# Reading the interface of a minibinder for a bacteriocin immunity protein

The target was a bacteriocin immunity protein from Companilactobacillus suantsaicola. Its binding site comprised one face of a helix and a largely hydrophobic stretch near the C terminus.

Target sequence: MIKEVFMNQKEREKLMMDRLSKTYSDPEVKQDKQLSELILKAATDVDNGDDCNMVSSRLCRSMSLHAVLLNNENKSLPKAGLDLYNEIVHQKNIYDGIATAAFLSGIWFN

Starting minibinder, 78 residues: DEELREEIEELVEELRRYQKASLELFYDKDDGMYRYVLRVENSKGEEAEVIFQAPDEETLEKELIDFLEELIELLAEQ

This is the structural model for those sequences.
Amino acid sequence: MIKEVFMNQKEREKLMMDRLSKTYSDPEVKQDKQLSELILKAATDVDNGDDCNMVSSRLCRSMSLHAVLLNNENKSLPKAGLDLYNEIVHQKNIYDGIATAAFLSGIWFN
Amino acid sequence: DEELREEIEELVEELRRYQKASLELFYDKDDGMYRYVLRVENSKGEEAEVIFQAPDEETLEKELIDFLEELIELLAEQ
Repeated sequence: MIKEVFMNQKEREKLMMDRLSKTYSDPEVKQDKQLSELILKAATDVDNGDDCNMVSSRLCRSMSLHAVLLNNENKSLPKAGLDLYNEIVHQKNIYDGIATAAFLSGIWFN
Repeated sequence: DEELREEIEELVEELRRYQKASLELFYDKDDGMYRYVLRVENSKGEEAEVIFQAPDEETLEKELIDFLEELIELLAEQ
């Protein structure tokens, strides 16, 4: 538990890449082309050496935009996408005093 | 800041051309954050909710403006 708070940069990169890879592989995520592209862009940014907290912040913002656009089309984020969002928005709040969060609930998609 | 809030009101009105929208501001004393909650509703009555938070009003207002500007641009492209 304490180790998670004090992860070094390489450990954070590994965790982020594992989360992105898992989500990218999800069959429902693959059907959402725009979401897949956002995840791939985030993974590319981490691989190019961008700060993981900044990549998480950008991805959360982009996913929030995408969720609103999907809602306007009477669609919703796949569950794996929402799970990723919740995982990375929590990590962002630990390291950054400024955060944007989306709370997606079953009410959203009735 | 009055100018930023006026801009937010204009952007929310523009957003309403695409879907029902409301915005609520509050301050959470327990964690010292100002929050905006943007709620949108689609044609089926289904809601989406985005929460913006920051330790000061000006930062929060700027983040919301940036989000709304990009959202409106993307909605216009749909």

Initially, the binder's second helix lay against target R61, S64, L65, V68 and L69. Its second strand and the following loop reached target N71 and N74, while its third strand touched target F103 and W108.

Each trial applied swaps to the baseline, the best design up to that point. All structures and binding outcomes were computed, not measured.

## Trial 1: I51F, L71W

With I51F and L71W, the design ranked far worse than the baseline. Binder I51 had rested on target F103, and binder L71 among target L65, V68 and L69. The variant could not be placed reliably. Larger rings may have crowded these patches, though neither swap was isolated.

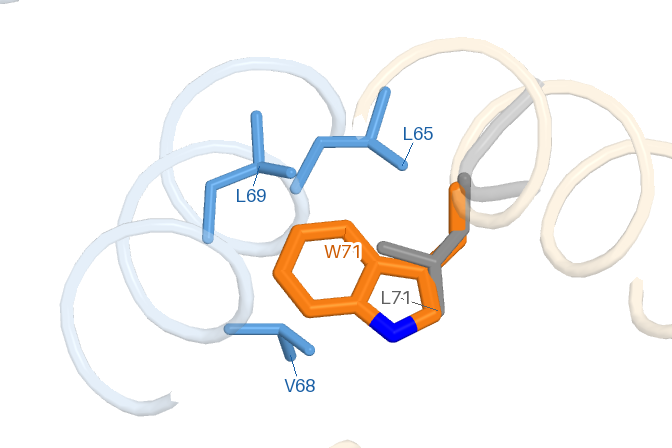
L71W overlaid on the earlier pose, with the old side chain gray, the new one orange and target L65, V68 and L69 blue. Here and below, any dashes link polar atoms that lie close in one sampled model; the text goes by what most predictions agree on, which may be fewer bonds.

## Trial 2: E41Y, V50E

E41Y and V50E made a much poorer predicted binder, with no dependable pose. Binder E41 had only brushed target N71, and binder V50 had grazed target S64, V68 and A102. Such light contacts explain little, although burying a charge at position 50 could have been costly.

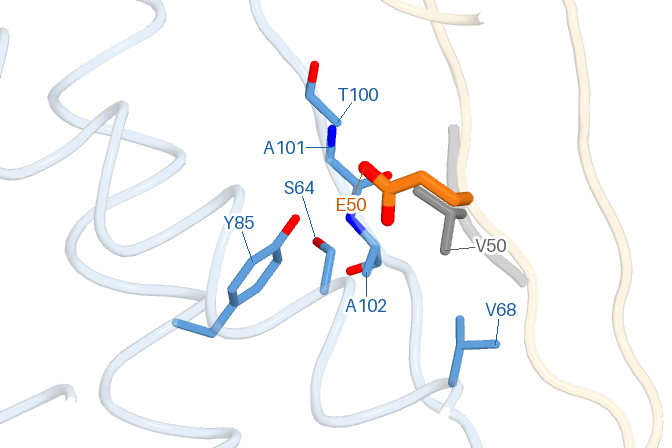
V50E overlaid on the earlier pose, near target S64, V68 and A102.

## Trial 3: V40D, L71Y, Q78L

The predicted effect of V40D, L71Y and Q78L was strongly negative. Binder V40 and L71 had both contacted target V68, while binder Q78 had hydrogen-bonded to target N72 and E73. No convincing complex emerged. Charge or bulk in the hydrophobic patch could have contributed, as could losing the glutamine's amide.

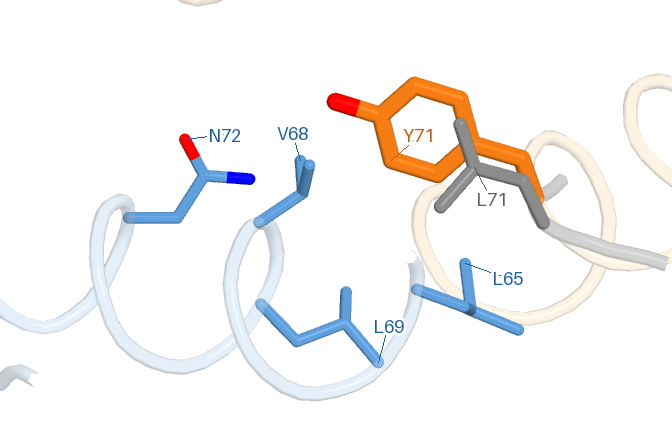
L71Y with target L65, V68, L69 and N72.

## Trial 4: N42Y, E49Q

N42Y with E49Q underperformed badly in silico, leaving the pose uncertain. Binder N42, on the second strand, had hydrogen-bonded to target N74 and the backbone of N71, and binder E49 had leaned on target W108. Tyrosine probably could not reproduce asparagine's short polar reach.

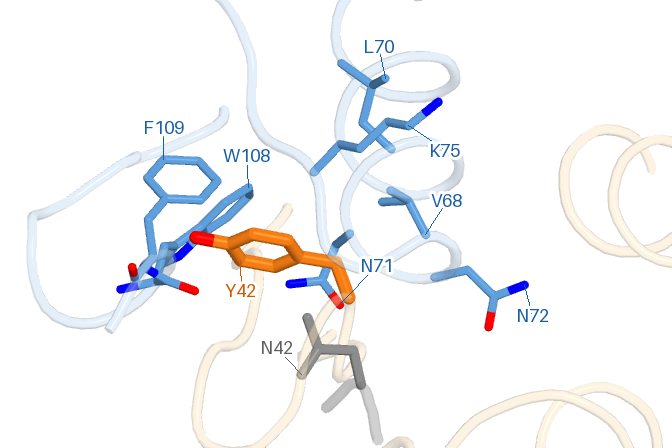
N42Y overlaid on the earlier pose, near target N71, N72 and W108.

## Trial 5: E41L, P55R

E41L and P55R together ranked far worse. Binder position 41 still only skimmed target N71, but arginine at loop position 55 lost proline's contact with target I98 and found no lasting partner. The hydrogen bond from binder E46's backbone to target N71 also disappeared. Losing proline may have loosened the loop.

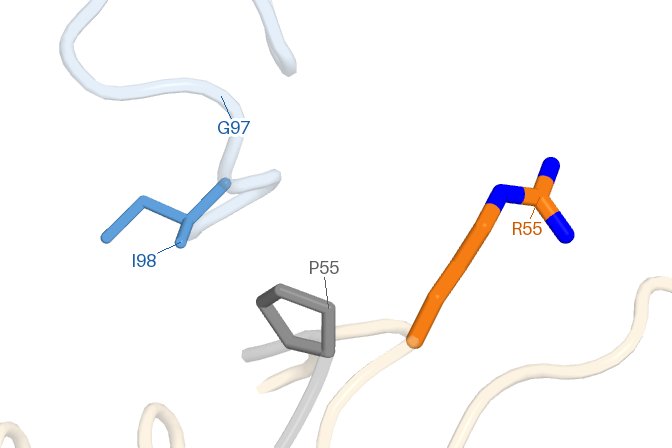
P55R with target G97 and I98.

## Trial 6: L71W, Q78V

Combining L71W with Q78V had a large negative predicted effect and gave no reliable pose. Valine could not supply glutamine's side-chain hydrogen bonds to target N72 and E73. An aromatic residue at binder position 71 again accompanied a steep drop, suggesting limited room beside target L65, V68 and L69, although other swaps were always present.

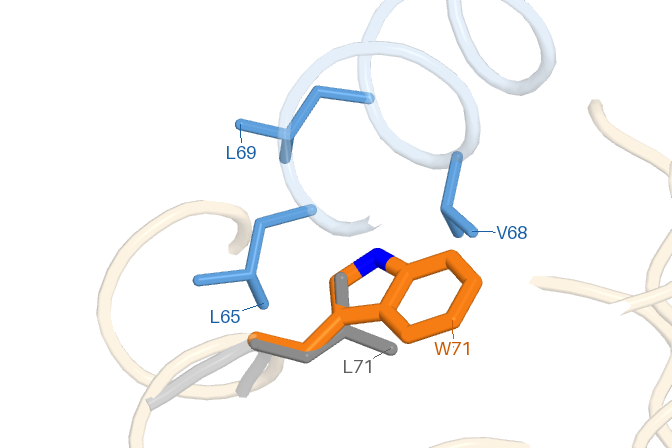
L71W overlaid on the earlier pose, beside target L65, V68 and L69.

## Trial 7: F67N

F67N alone produced a far poorer predicted binder. The phenylalanine, on the binder's second helix, had covered target S64 and L65, and without it the pose became uncertain. A small polar amide was probably a poor substitute for that hydrophobic surface.

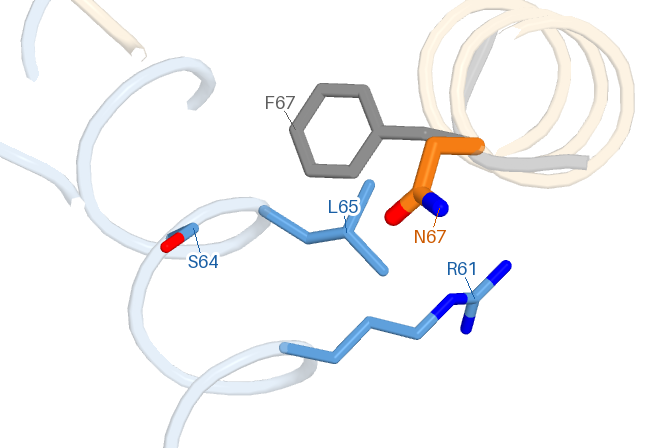
F67N overlaid on the earlier pose, with target R61, S64 and L65.

## Trial 8: E70Q

E70Q ranked worse. This second-helix position stayed against target L65, but its salt bridge with target R61 became a hydrogen bond. Binder E63 picked up a salt bridge to that arginine, while binder Q78 lost its hydrogen bond to target N72. The negative charge seemed to serve best at position 70.

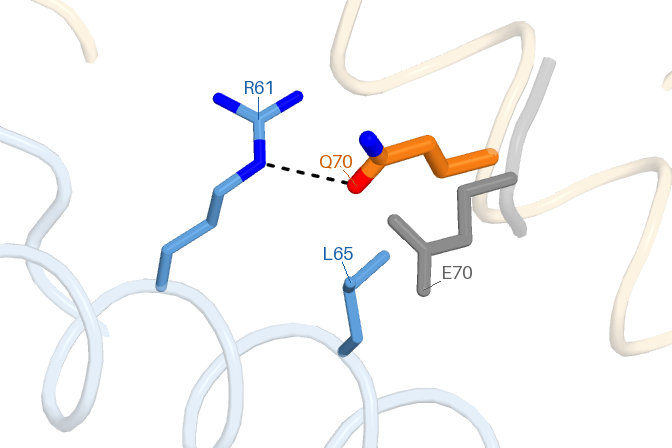
E70Q with target R61 and L65.

## Trial 9: S43Y, V50A, I51V

S43Y, V50A and I51V greatly underperformed in silico and left no trustworthy pose. Binder S43 had hydrogen-bonded to target N74 from a loop, where tyrosine may have fitted poorly. The other swaps trimmed hydrophobic side chains near target A102 and F103, so the cause remained unresolved.

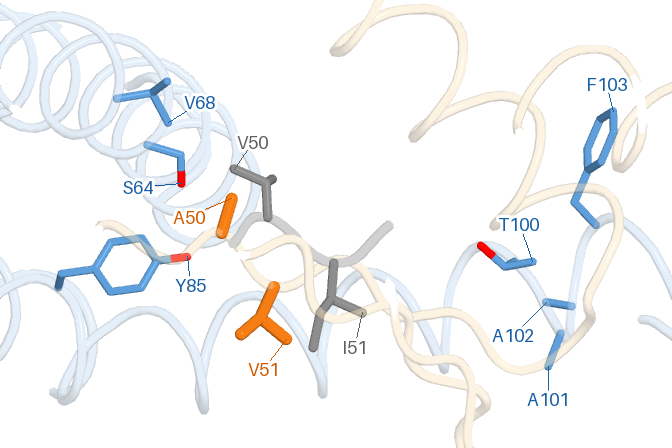
I51V and V50A with target S64, V68, A102 and F103.

## Trial 10: N42Y, I51L, Q78N

The design carrying N42Y, I51L and Q78N ranked far worse, and its placement was unclear. Binder N42 and Q78 had hydrogen-bonded within the polar stretch from target N71 to N74, so changing their reach may have broken that network. Leucine also reshaped the side chain facing target F103.

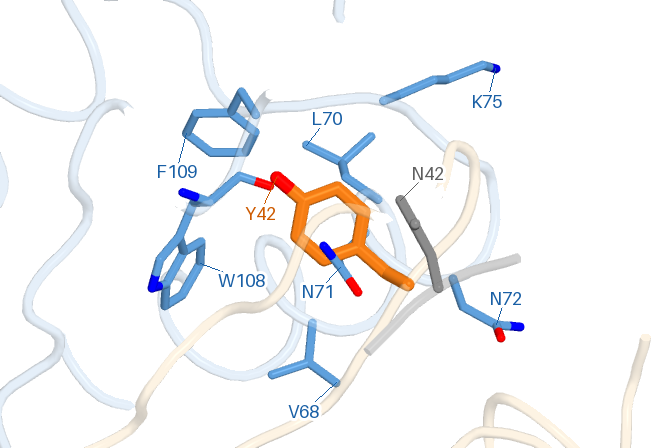
N42Y overlaid on the earlier pose, near target V68, N71 and N72.

## Trial 11: K44P

For K44P, the predicted effect was sharply negative, with no credible pose. The binder's lysine had simply rested against target N74. Proline restricts the backbone and lacks an amide hydrogen, so it may have distorted the loop that positioned binder N42 and S43.

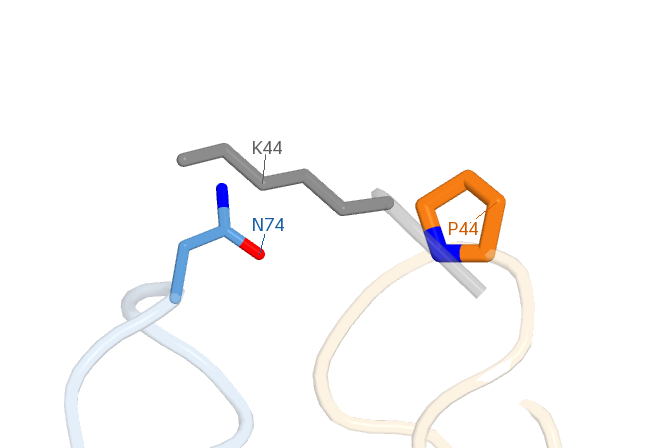
K44P overlaid on the earlier pose, beside target N74.

## Trial 12: E47R

E47R ranked better and became the baseline. On the binder's third strand, glutamate had lightly touched target N71 and W108, whereas arginine only grazed N71. These contacts did not explain the gain from reversing the charge.

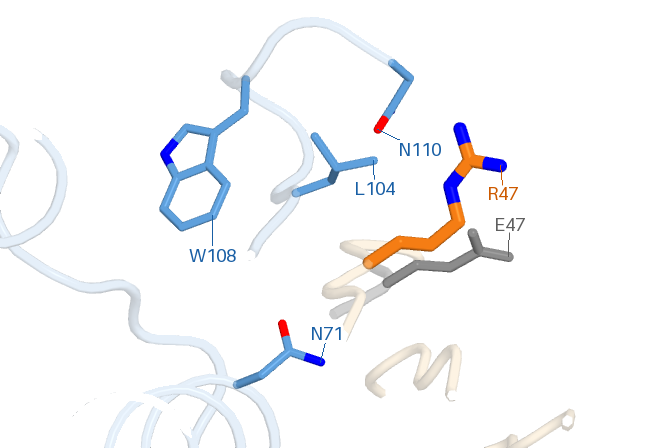
E47R with target N71, L104, W108 and N110.

## Trial 13: K44N, E70I, Q78I

Adding K44N, E70I and Q78I gave a poorer predicted binder, in a different pose. Binder N44 no longer held target N74. Binder I70, unable to form the salt bridge with target R61, met target I2, H90, N93 and I94. Binder I78 left target L69, N72 and E73 for S105 and I107. The original polar contacts had probably helped set the orientation.

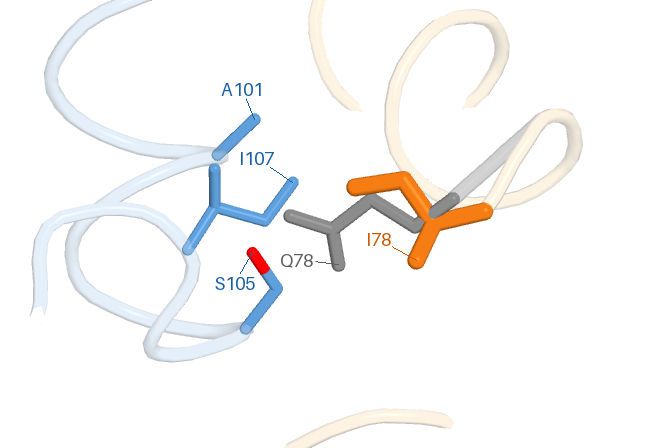
Q78I near target A101, S105 and I107, with the old binder overlaid on the new pose.

## Trial 14: A48V, E49G

A48V and E49G outperformed the baseline in silico and were carried forward with E47R. As the pose shifted, binder V48 kept the contact with target N71 and added F109. Binder E49 had only brushed target F103 and L104, but G49 formed a backbone-to-backbone hydrogen bond with target W108. Binder I51 paired likewise with target G106 and touched W108.

This pattern suggested strand pairing between the proteins. Valine suits strands and glycine may have made room, but their contributions were not separated.

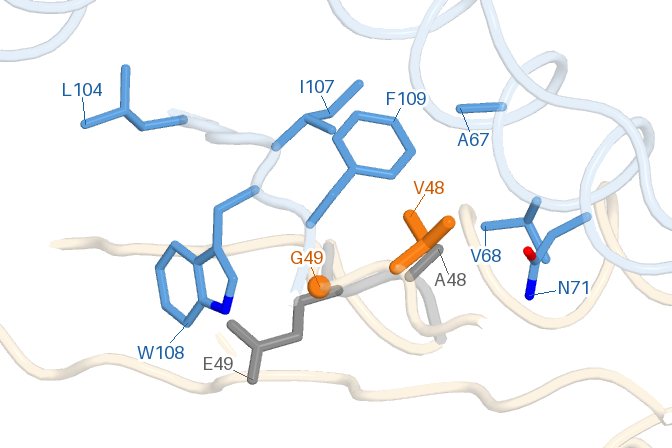
A48V and E49G with target N71, L104, W108 and F109.

## Trial 15: Y18K, I51S, Q53E

Y18K, I51S and Q53E ranked far worse, and the pose changed. The backbone pairing of binder I51 and Q53 with target G106 and L104 vanished. Instead, binder S51's backbone bonded to target R61, while binder E53 hydrogen-bonded to target S57 and formed a salt bridge with K92, close to the like-charged D96. On the first helix, binder K18 lost tyrosine's faint contact with target N72. The new polar contacts apparently could not replace the paired strand.

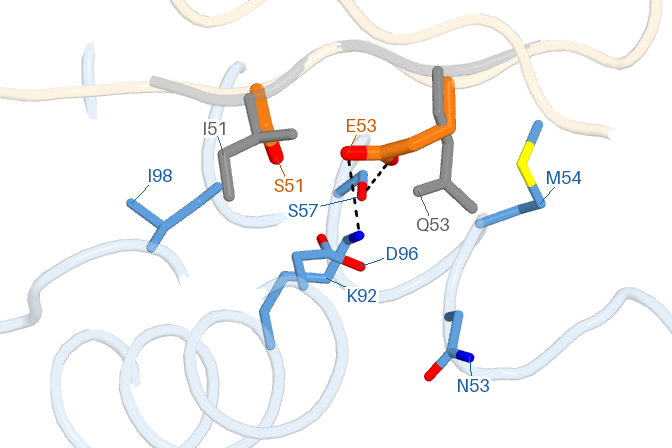
Q53E and I51S near target S57, K92 and D96, with the old binder overlaid on the new pose.

## Trial 16: K44R, A54Q, F67I

K44R, A54Q and F67I left the ranking essentially unchanged and were not kept. Binder R44 added a hydrogen bond to target N74's backbone, and position 54 remained peripheral. Binder I67 kept target L65 and traded S64 for R61 and F103. Elsewhere, the third strand gained some packing, but binder Q53 lost its packing against target L104 and binder D66 its bond to target R61. Set beside F67N, this suggested that position 67 needed hydrophobicity more than a ring, though the accompanying swaps may have compensated.

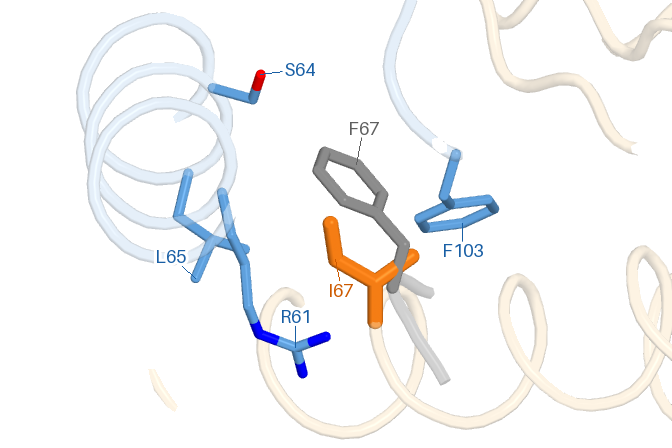
F67I with target R61, S64, L65 and F103.

## Trial 17: F52M, A54S, E63F

The predicted effect of F52M, A54S and E63F was positive, and all were kept. Binder M52 settled against target L104, which phenylalanine had only grazed. Binder S54 sat more firmly on target A102 and hydrogen-bonded to the backbone of A101. On the second helix, F63 extended glutamate's contact with target F103 to A102 and L104. Binder Q53 also gained backbone pairing with target F103, while losing its packing against L104. Together, the swaps probably covered this hydrophobic stretch more fully.

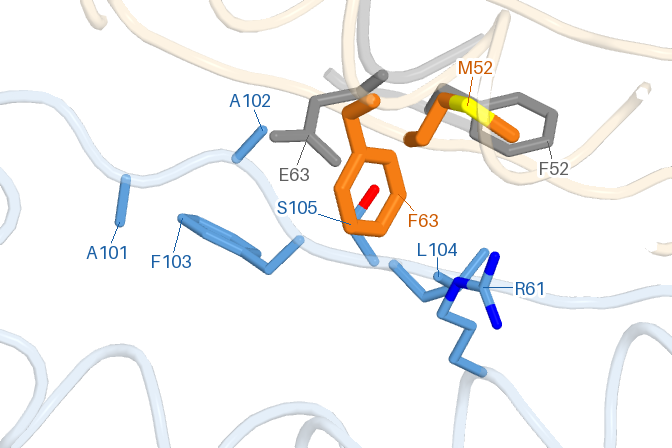
E63F and F52M with target A101, A102, F103 and L104.

## The final design and what the target wants

The best design carried E47R, A48V, E49G, F52M, A54S and E63F. It ranked far better than the start, with a confidently predicted interface.

Final sequence: DEELREEIEELVEELRRYQKASLELFYDKDDGMYRYVLRVENSKGERVGVIMQSPDEETLEKFLIDFLEELIELLAEQ

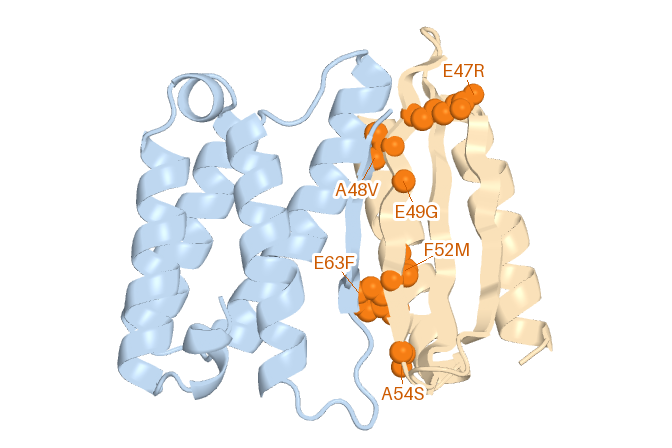
The final complex, with the target pale blue, the binder pale orange and side chains that differ from the start as orange spheres.

The predictions favored a hydrophobic helix face against target L65, V68 and L69, with a sizeable nonpolar residue at binder position 67 and leucine at 71. Around it, they favored an acid at binder position 70 for target R61, and retaining the polar binder residues N42, S43 and Q78 for target N71 through N74.

They also favored a third strand paired with the target's C-terminal backbone. The preferred binder combination had arginine at 47, valine at 48, glycine at 49, hydrophobic residues at 50 to 52, glutamine at 53 and serine at 54, supported by phenylalanine at 63.

The clearest things to avoid, each tested alone, were proline at binder position 44, asparagine at 67 and a neutral amide at 70. Aromatics at 42 or 71 and acids at 40, 50 or 53 were also disfavored in the predictions, but only in combination with other swaps.